Side-chain replacements in a nanobody against an ankyrin repeat protein

The target was an ankyrin repeat protein from the Terrabacteria group.

Target sequence: MIDALLDAGADIEAPGAVIASGTPLDDAVAFGQWNAARRLVERGAQTKLWHDAALGLLDHLKESFIGSTVPTPDEITKAFWCACYGGQKSTAEYLLEHDADINWIGYDKLPPLDTARRSNDCELVEWLRSRGALSAGDLG

Starting nanobody, numbered sequentially rather than by an antibody scheme: QVQLQESGGGLVQAGGSLRLSCVASGREIYGYSMVWFRQAPGKERKFVAAIGVFGIRYAESVKGRFTISRDNAKNTVHLQMNSLKPEDTAVYYCHSDDDFYGADYWGKGTQVTVSS

Computed backbone of the complex, before any changes:
């Protein structure tokens, strides 16, 4: 159903899908609909830092750090969490090099390590642990 | 191997309330989208509500009456259904998909019957 709501583009009937509080890309990323999110970006959807992080768009993500306005520490940490949520080691690594908090207890009460596990990406999870990431149980 | 099990359905008079639960086994539900669908007799399965990591969506027909919530500690998603109407009568299904691997999971459904 979520794919069908996002796939139609113009005919989404779900409350809030058309409203200013969230774009279709916001919804696609927030609901973990990666294929729909990538299709939206390919069709020209504008991305935010946390979209770039979650989708692994490293080159575009780096552009946020070159301009006159750079991401705040809070934005970097949230984007890092989203990179882990999206299973994207490349953007996670870059954001960690820019002082993301590797153990921030983020959305859904999850630290980055716990949300990264949903991807079943052993390389990402092992890398996070090697850098000091802890599960919610170990932080608690 | 993920299994979803709905409960909380039943017979209720119009204006009443029910609370549906969907318990997941085989994986944690945190970080996944969880969706309720319903199917009335002879009709297509229709979207009811979804809860993702930082978003909640409702079908227009249930907005203001139904509330979706998640209890990660119990690996459970709830659908609180208030001000029930006869047109809410349906089998309610819990659904989750795993877009990383293209797998999707459905519960067996729970019947909700709203009498006038």
């Amino acid at each position: 159903m979520i794919d069908a709501l996002l796939d139609a583009g113009a005919d989404i009937e779900a409350p809030g899908a058309v409203i200013a509080s969230g774009t279709p890309l916001d919804d696609a990323v927030a609901f973990g609909q990666w294929n729909a999110a990538r299709r939206l970006v390919e069709r020209g959807a504008q991305t935010k830092l946390w979209h770039d992080a979650a989708l692994g768009l490293l080159d575009h993500l780096k552009e946020s750090f070159i301009g006159s306005t750079v991401p705040t520490p809070d934005e970097i940490t949230k984007a890092f969490w989203c990179a882990c949520y999206g299973g994207q080691k490349s953007t996670a690594e870059y954001l960690l090099e820019h002082d993301a908090d590797i153990n921030w207890i983020g959305y859904d009460k999850l630290p980055p390590l716990d949300t990264a596990r949903r991807s079943n990406d052993c390389e990402l999870v092992e890398w996070l642990r090697s850098r000091g990431a802890l599960s919610a149980g170990d932080l608690g | 191997q993920v299994q979803l099990q709905e409960s909380g359905g039943g017979l209720v008079q119009a204006g009443g309330s029910l609370r549906l639960s969907c318990v997941a086994s085989g994986r944690e539900i945190y970080g996944y989208s969880m969706v309720w669908f319903r199917q009335a007799p002879g009709k297509e399965r229709k979207f009811v509500a979804a809860i993702g990591v930082f978003g909640i969506r409702y079908a227009e027909s249930v907005k203001g009456r139904f509330t979706i919530s998640r209890d990660n500690a119990k690996n459970t998603v709830h659908l609180q259904m208030n001000s029930l109407k006869p047109e809410d009568t349906a089998v309610y299904y819990c659904h989750s998909d795993d877009d990383f691997y293209g797998a999707d999971y459905w519960g067996k459904g729970t019947q909700v019957t709203v009498s006038s």

All structures and changes in binding described here were computed, and none was measured.

In silico, R57H lowered affinity for the target. In the starting design, R57 in CDR2 formed a salt bridge with target D27 and lay against target F31. With histidine, the binder could not be placed reliably. A shorter, mostly neutral side chain would probably fail to pair with D27, and R57 was retained.

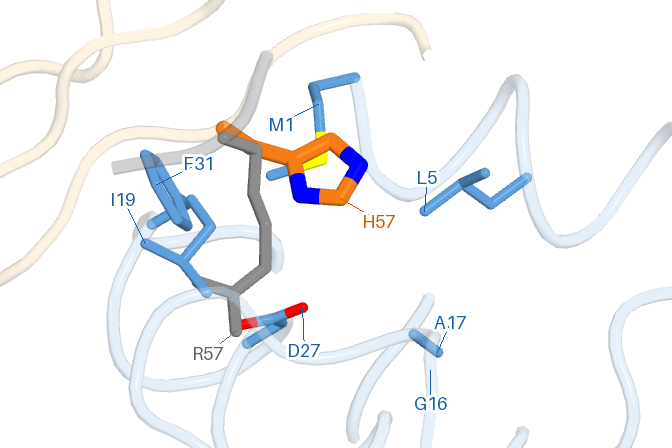
R57H, with the old side chain in gray, the new one in orange and target residues including L5, D27 and F31 in blue. Only one of the repeated predictions is pictured each time, with dashes for its possible hydrogen bonds; the text goes by what most predictions agree on, which may be fewer bonds.

Applied to the running best, Y58F was predicted to be neutral for binding. Neither ring made a persistent target contact from this CDR2 position, which suggested that the hydroxyl mattered little. Elsewhere, binder F54 gained contact with target C82, and binder D99 lost a hydrogen bond to target N35. The replacement was not kept.

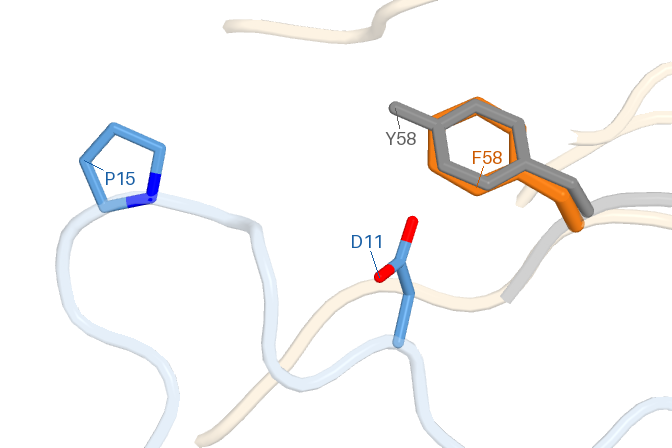
Y58F, shown with target D11 and P15.

The next variant carried I56L, which left modelled binding about the same. Isoleucine at this CDR2 position only grazed target F31, and leucine brushed target A14, A17 and F31 just as lightly. Binder F54 again picked up target C82 without evident benefit, and the starting design remained the running best.

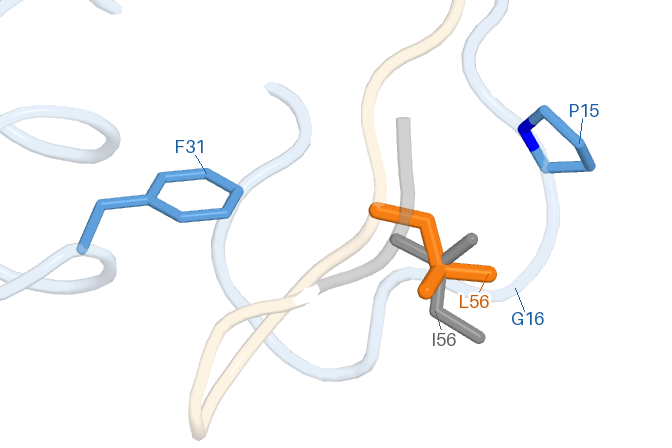
I56L, shown with target P15, G16 and F31.

G55A and D99E were evaluated together, and the computed verdict was beneficial. In CDR2, the added methyl group turned a glancing contact with target F31 into packing. In CDR3, E99 preserved the aspartate's contact with target Q33 and its hydrogen bonds to target W34 and N35, while also resting against N35. Binder R57 gained contact with target A10. Either extension may have improved the fit, but their effects were not separated. Both entered the running best.

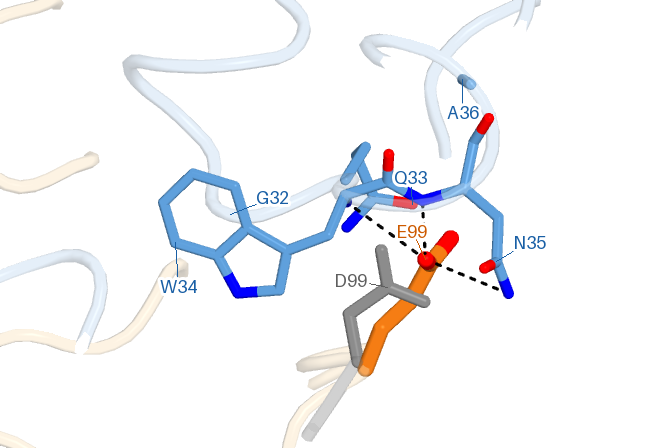
D99E, shown with target Q33, W34 and N35.

For variant Y30F, predicted affinity was similar to that of the running best. Both rings lay against target L110 from CDR1, so this contact apparently did not need the hydroxyl. Binder D97 gained a hydrogen bond to target Q33, but the variant was not carried forward.

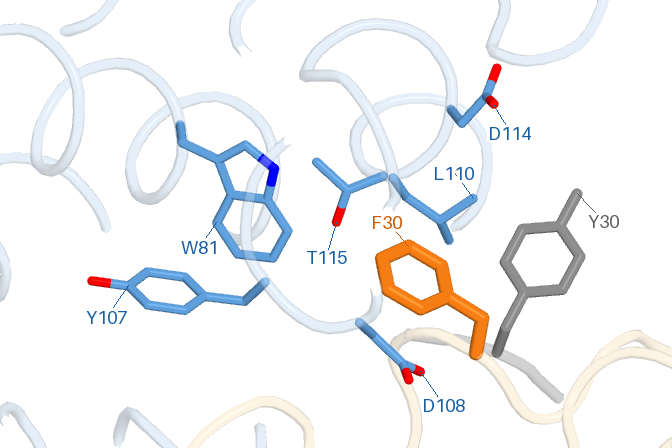
Y30F, shown with target D108, L110 and D114.

F54Y amounted to a downgrade in predicted binding. F54 in CDR2 sat among target A17, I19, A30, W50, W81, Y85 and Y107, whereas tyrosine retained only A30, W50 and Y107. Binder R57 also lost target A10. This largely nonpolar pocket probably accommodated the extra length and polarity of the hydroxyl poorly, and the replacement was discarded.

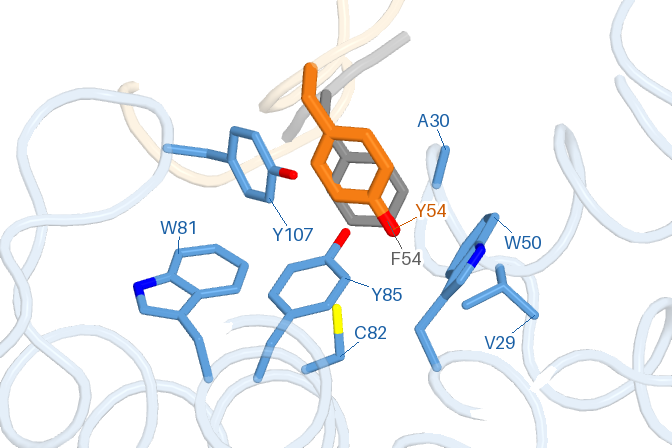
F54Y, shown with target A30, W50, W81, Y85 and Y107.

In silico, G52F sharply reduced affinity. G52 in CDR2 made light contact with target A30 and F31, and the phenylalanine variant yielded no dependable bound structure. The backbone likely approached the target too closely to leave room for a ring. Glycine was retained.

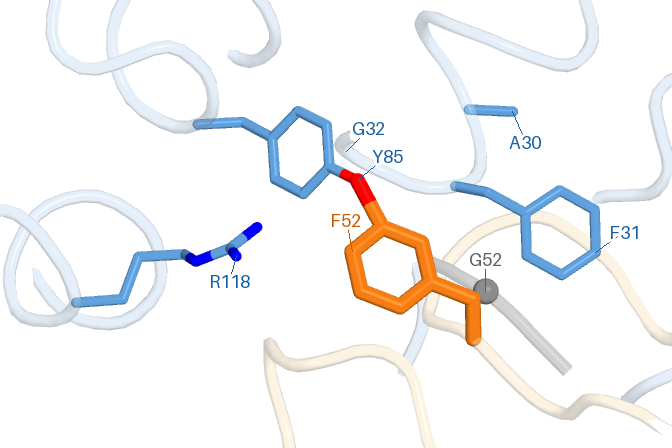
G52F, shown with target A30, F31 and Y85.

Applied together to the running best, Y30L, Y32H and D97F made little difference to computed binding. In CDR1, L30 maintained packing with target L110, but H32 only skimmed target R118, against which tyrosine had rested. In CDR3, D97 had contacted target M1 and used its backbone to hydrogen-bond to target Q33, whereas F97 merely grazed Q33. The binder shifted, its F47 and R57 lost target L5, and R57 also lost target A10. The contacts did not explain why these losses cost so little. None of the replacements was kept.

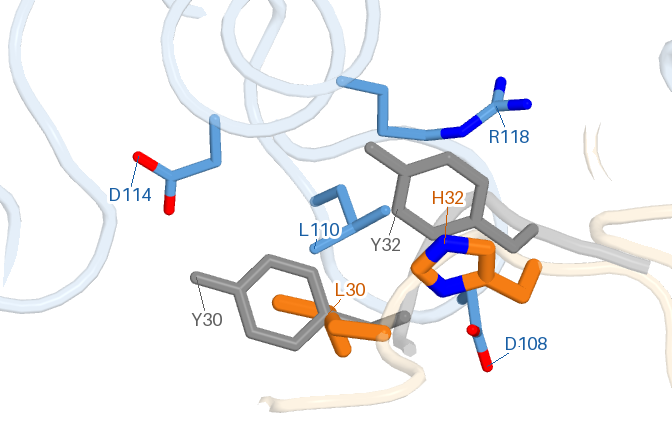
Y30L and Y32H, shown with target L110 and R118.

Another variant combined R57S with E99R, and the pair hurt modelled binding. S57 still met target F31 but gave up the salt bridge to target D27 and packing with L5 and A10. In a shifted pose, R99 left target Q33 and N35 for G32, Y85, T115 and R118, although its backbone bonded to W34. Binder G31 also lost its hydrogen bond to target R118. The new contacts apparently could not replace the old polar ones, though neither replacement could be blamed alone. Both were dropped.

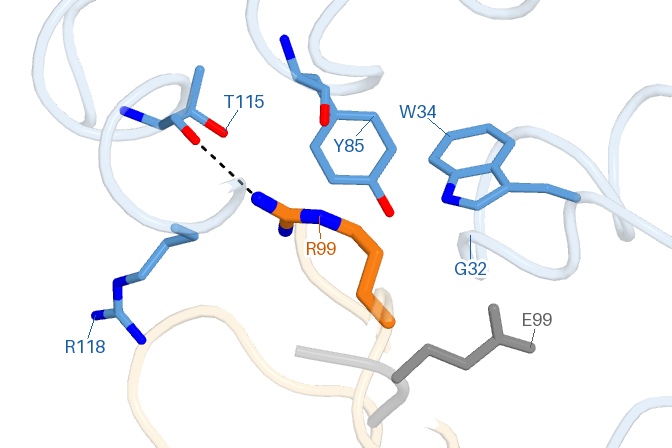
E99R, with the old binder laid onto the new pose, shown with target G32, W34, Y85, T115 and R118.

Y32R, A50V and G52V were assessed as a set, and the prediction was strongly detrimental. Y32 had rested on target R118 and A50 on target F31, with G52 close to target A30 and F31. No trustworthy placement emerged for the variant. Crowding near F31 would agree with the G52F result, but repulsion between binder R32 and target R118 was also possible. The running best was unchanged.

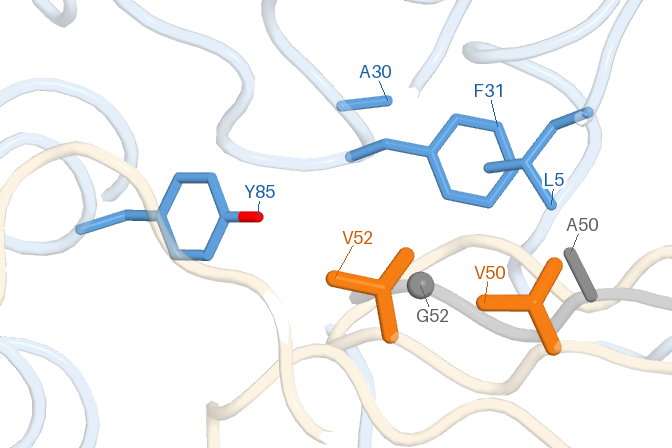
A50V and G52V, shown with target L5, A30, F31 and Y85.

For variant Y30E, predicted affinity was higher than that of the running best. Glutamate made only marginal contact with target L110, where tyrosine had packed, and binder N72 lost its hydrogen bond to target D108. The contacts therefore did not account for the gain, although they suggested that a ring was dispensable here. Y30E was carried forward.

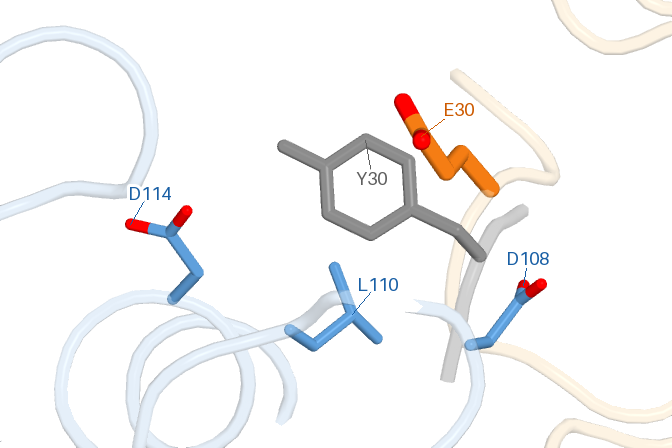
Y30E, shown with target D108, L110 and D114.

D97N with D98T represented a large downgrade in computed binding. In CDR3, N97 still hydrogen-bonded to target Q33, but T98 had no lasting contact in place of the salt bridge from D98 to target R118. A backbone hydrogen bond to R118 passed from binder G31 to E30, and binder E99 lost hydrogen bonds to target G32 and N35. Removing the negative charges may have unsettled the loop's polar network, but neither replacement was tested alone. Both aspartates stayed.

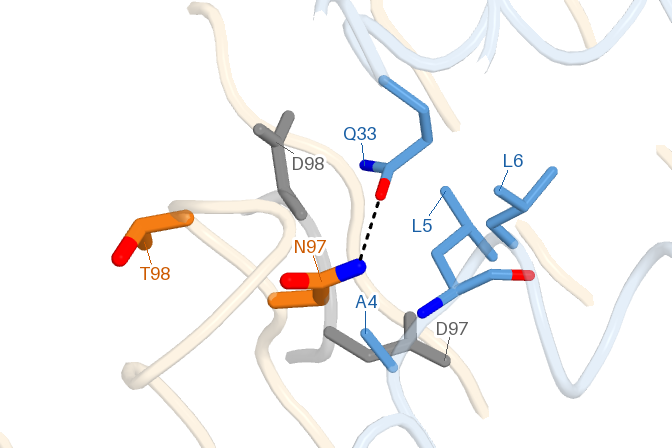
D97N and D98T, with the old binder laid onto the new pose, shown with target A4, L5, L6 and Q33.

In silico, S33A did not appreciably alter affinity. Alanine at this CDR1 position preserved packing with target F31 but lost the serine's hydrogen bond to the F31 backbone. That bond seemed to contribute little net benefit, perhaps because burying a hydroxyl has its own cost. The replacement was not adopted.

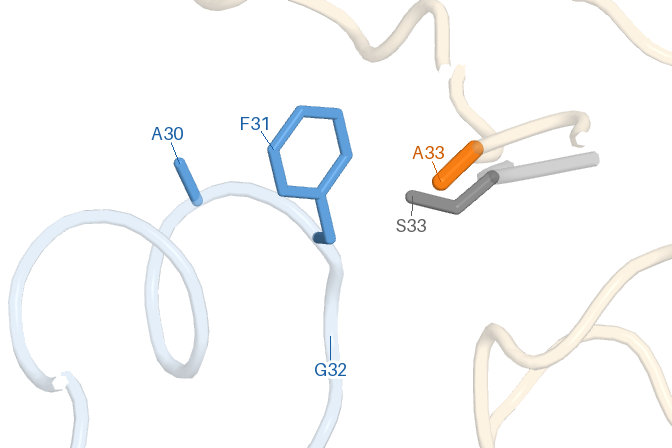
S33A, shown with target A30, F31 and G32.

Applied to the running best, F54M was predicted to favor binding. Methionine contacted target A30, W50, W81, Y85 and Y107, just as phenylalanine had, so new partners did not explain the gain. Its flexible, sulfur-containing chain may have fitted the aromatic walls more closely without introducing a polar group, as tyrosine had done. M54 joined the running best.

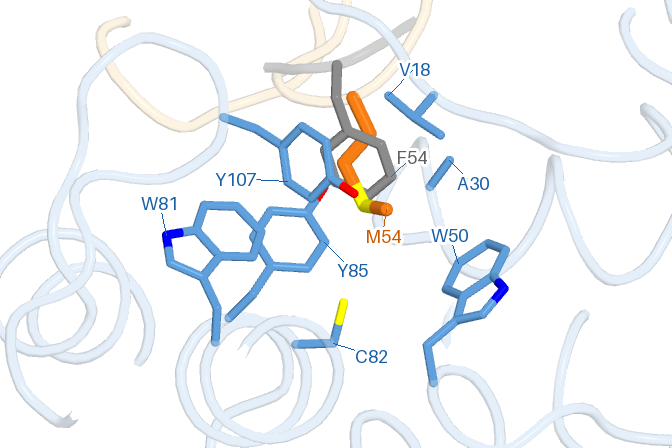
F54M, shown with target A30, W50, W81, Y85 and Y107.

A further variant combined E28P, V53A and Y101K, which together helped modelled binding. Position 28 in CDR1 had no stable target contact before or after. In CDR3, K101 lightly touched target N120, whereas tyrosine had by then no consistent partner. In CDR2, V53 had packed against target W81, Y85, Y107, D108 and L110, and alanine only brushed these, losing L110 altogether. Binder D97 lost contacts with target M1 and Q33, but binder G31 and N72 gained hydrogen bonds to target D108, and M54 reached target C82. A smaller residue 53 may have let its neighbors settle, or proline may have stiffened CDR1, but no single cause was isolated. All three were kept.

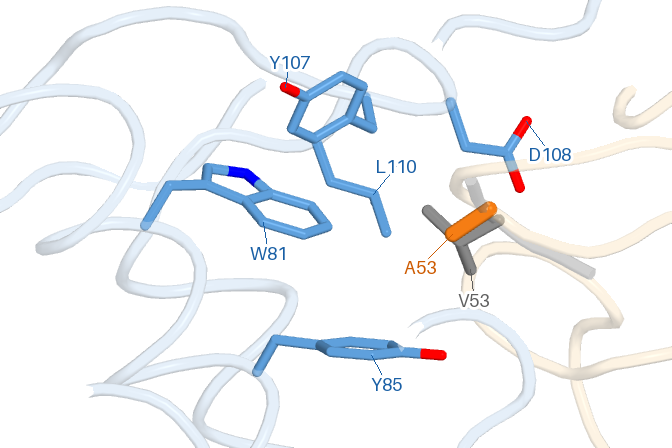
V53A, shown with target W81, Y85, Y107, D108 and L110.

When F100K was evaluated, the computed effect was severely detrimental. F100 in CDR3 had nestled among target W34, G86, R118 and S119, whereas lysine offered only a hydrogen bond to the S119 backbone. Binder Y32 gained a hydrogen bond to the target R118 backbone and A53 packed against target Y85, while D97 lost a bond to target Q33. The site probably needed the broad nonpolar face of the ring, and F100 was retained.

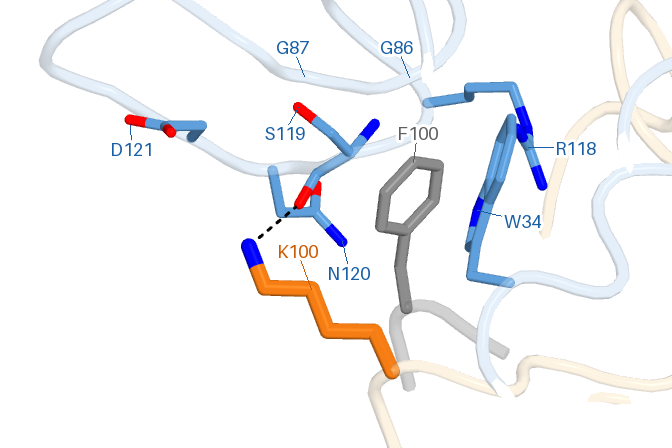
F100K, shown with target W34, G86, R118 and S119.

The best design overall carried E28P, Y30E, V53A, F54M, G55A, D99E and Y101K. It was predicted to bind far better than the starting nanobody, and its interface was modelled with confidence.

Final sequence: QVQLQESGGGLVQAGGSLRLSCVASGRPIEGYSMVWFRQAPGKERKFVAAIGAMAIRYAESVKGRFTISRDNAKNTVHLQMNSLKPEDTAVYYCHSDDEFKGADYWGKGTQVTVSS

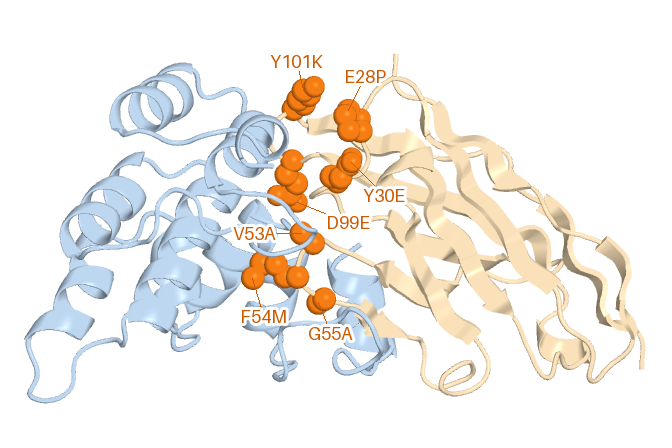
The whole final complex, with the target in pale blue, the binder in pale orange and side chains that differ from the start as orange spheres.

Taken together, the predictions favored a binder that covered the target's aromatic surfaces with closely fitting nonpolar groups. In the pocket lined by target W50, W81, Y85 and Y107, binder position 54 did best with methionine, followed by phenylalanine and then tyrosine. Beside target W34 and R118, position 100 strongly preferred phenylalanine to lysine. Around target F31, the favored binder residues were small: A50, G52 and A55, although A55, like the nearby A53, was supported only in combination.

The favored polar contacts ran from binder R57 to target D27, from binder G31, R70 and N72 to target D108, and from the acidic CDR3 stretch at positions 97 to 99 to target Q33, W34 and N35. Binder positions 33, 56 and 58 tolerated conservative changes, while position 30 accepted several side chains and did best with glutamate. The predictions argued against bulk at position 52, a hydroxyl on the ring at 54 and lysine at 100, and against the variants that removed R57 or stripped negative charge from positions 97 to 99.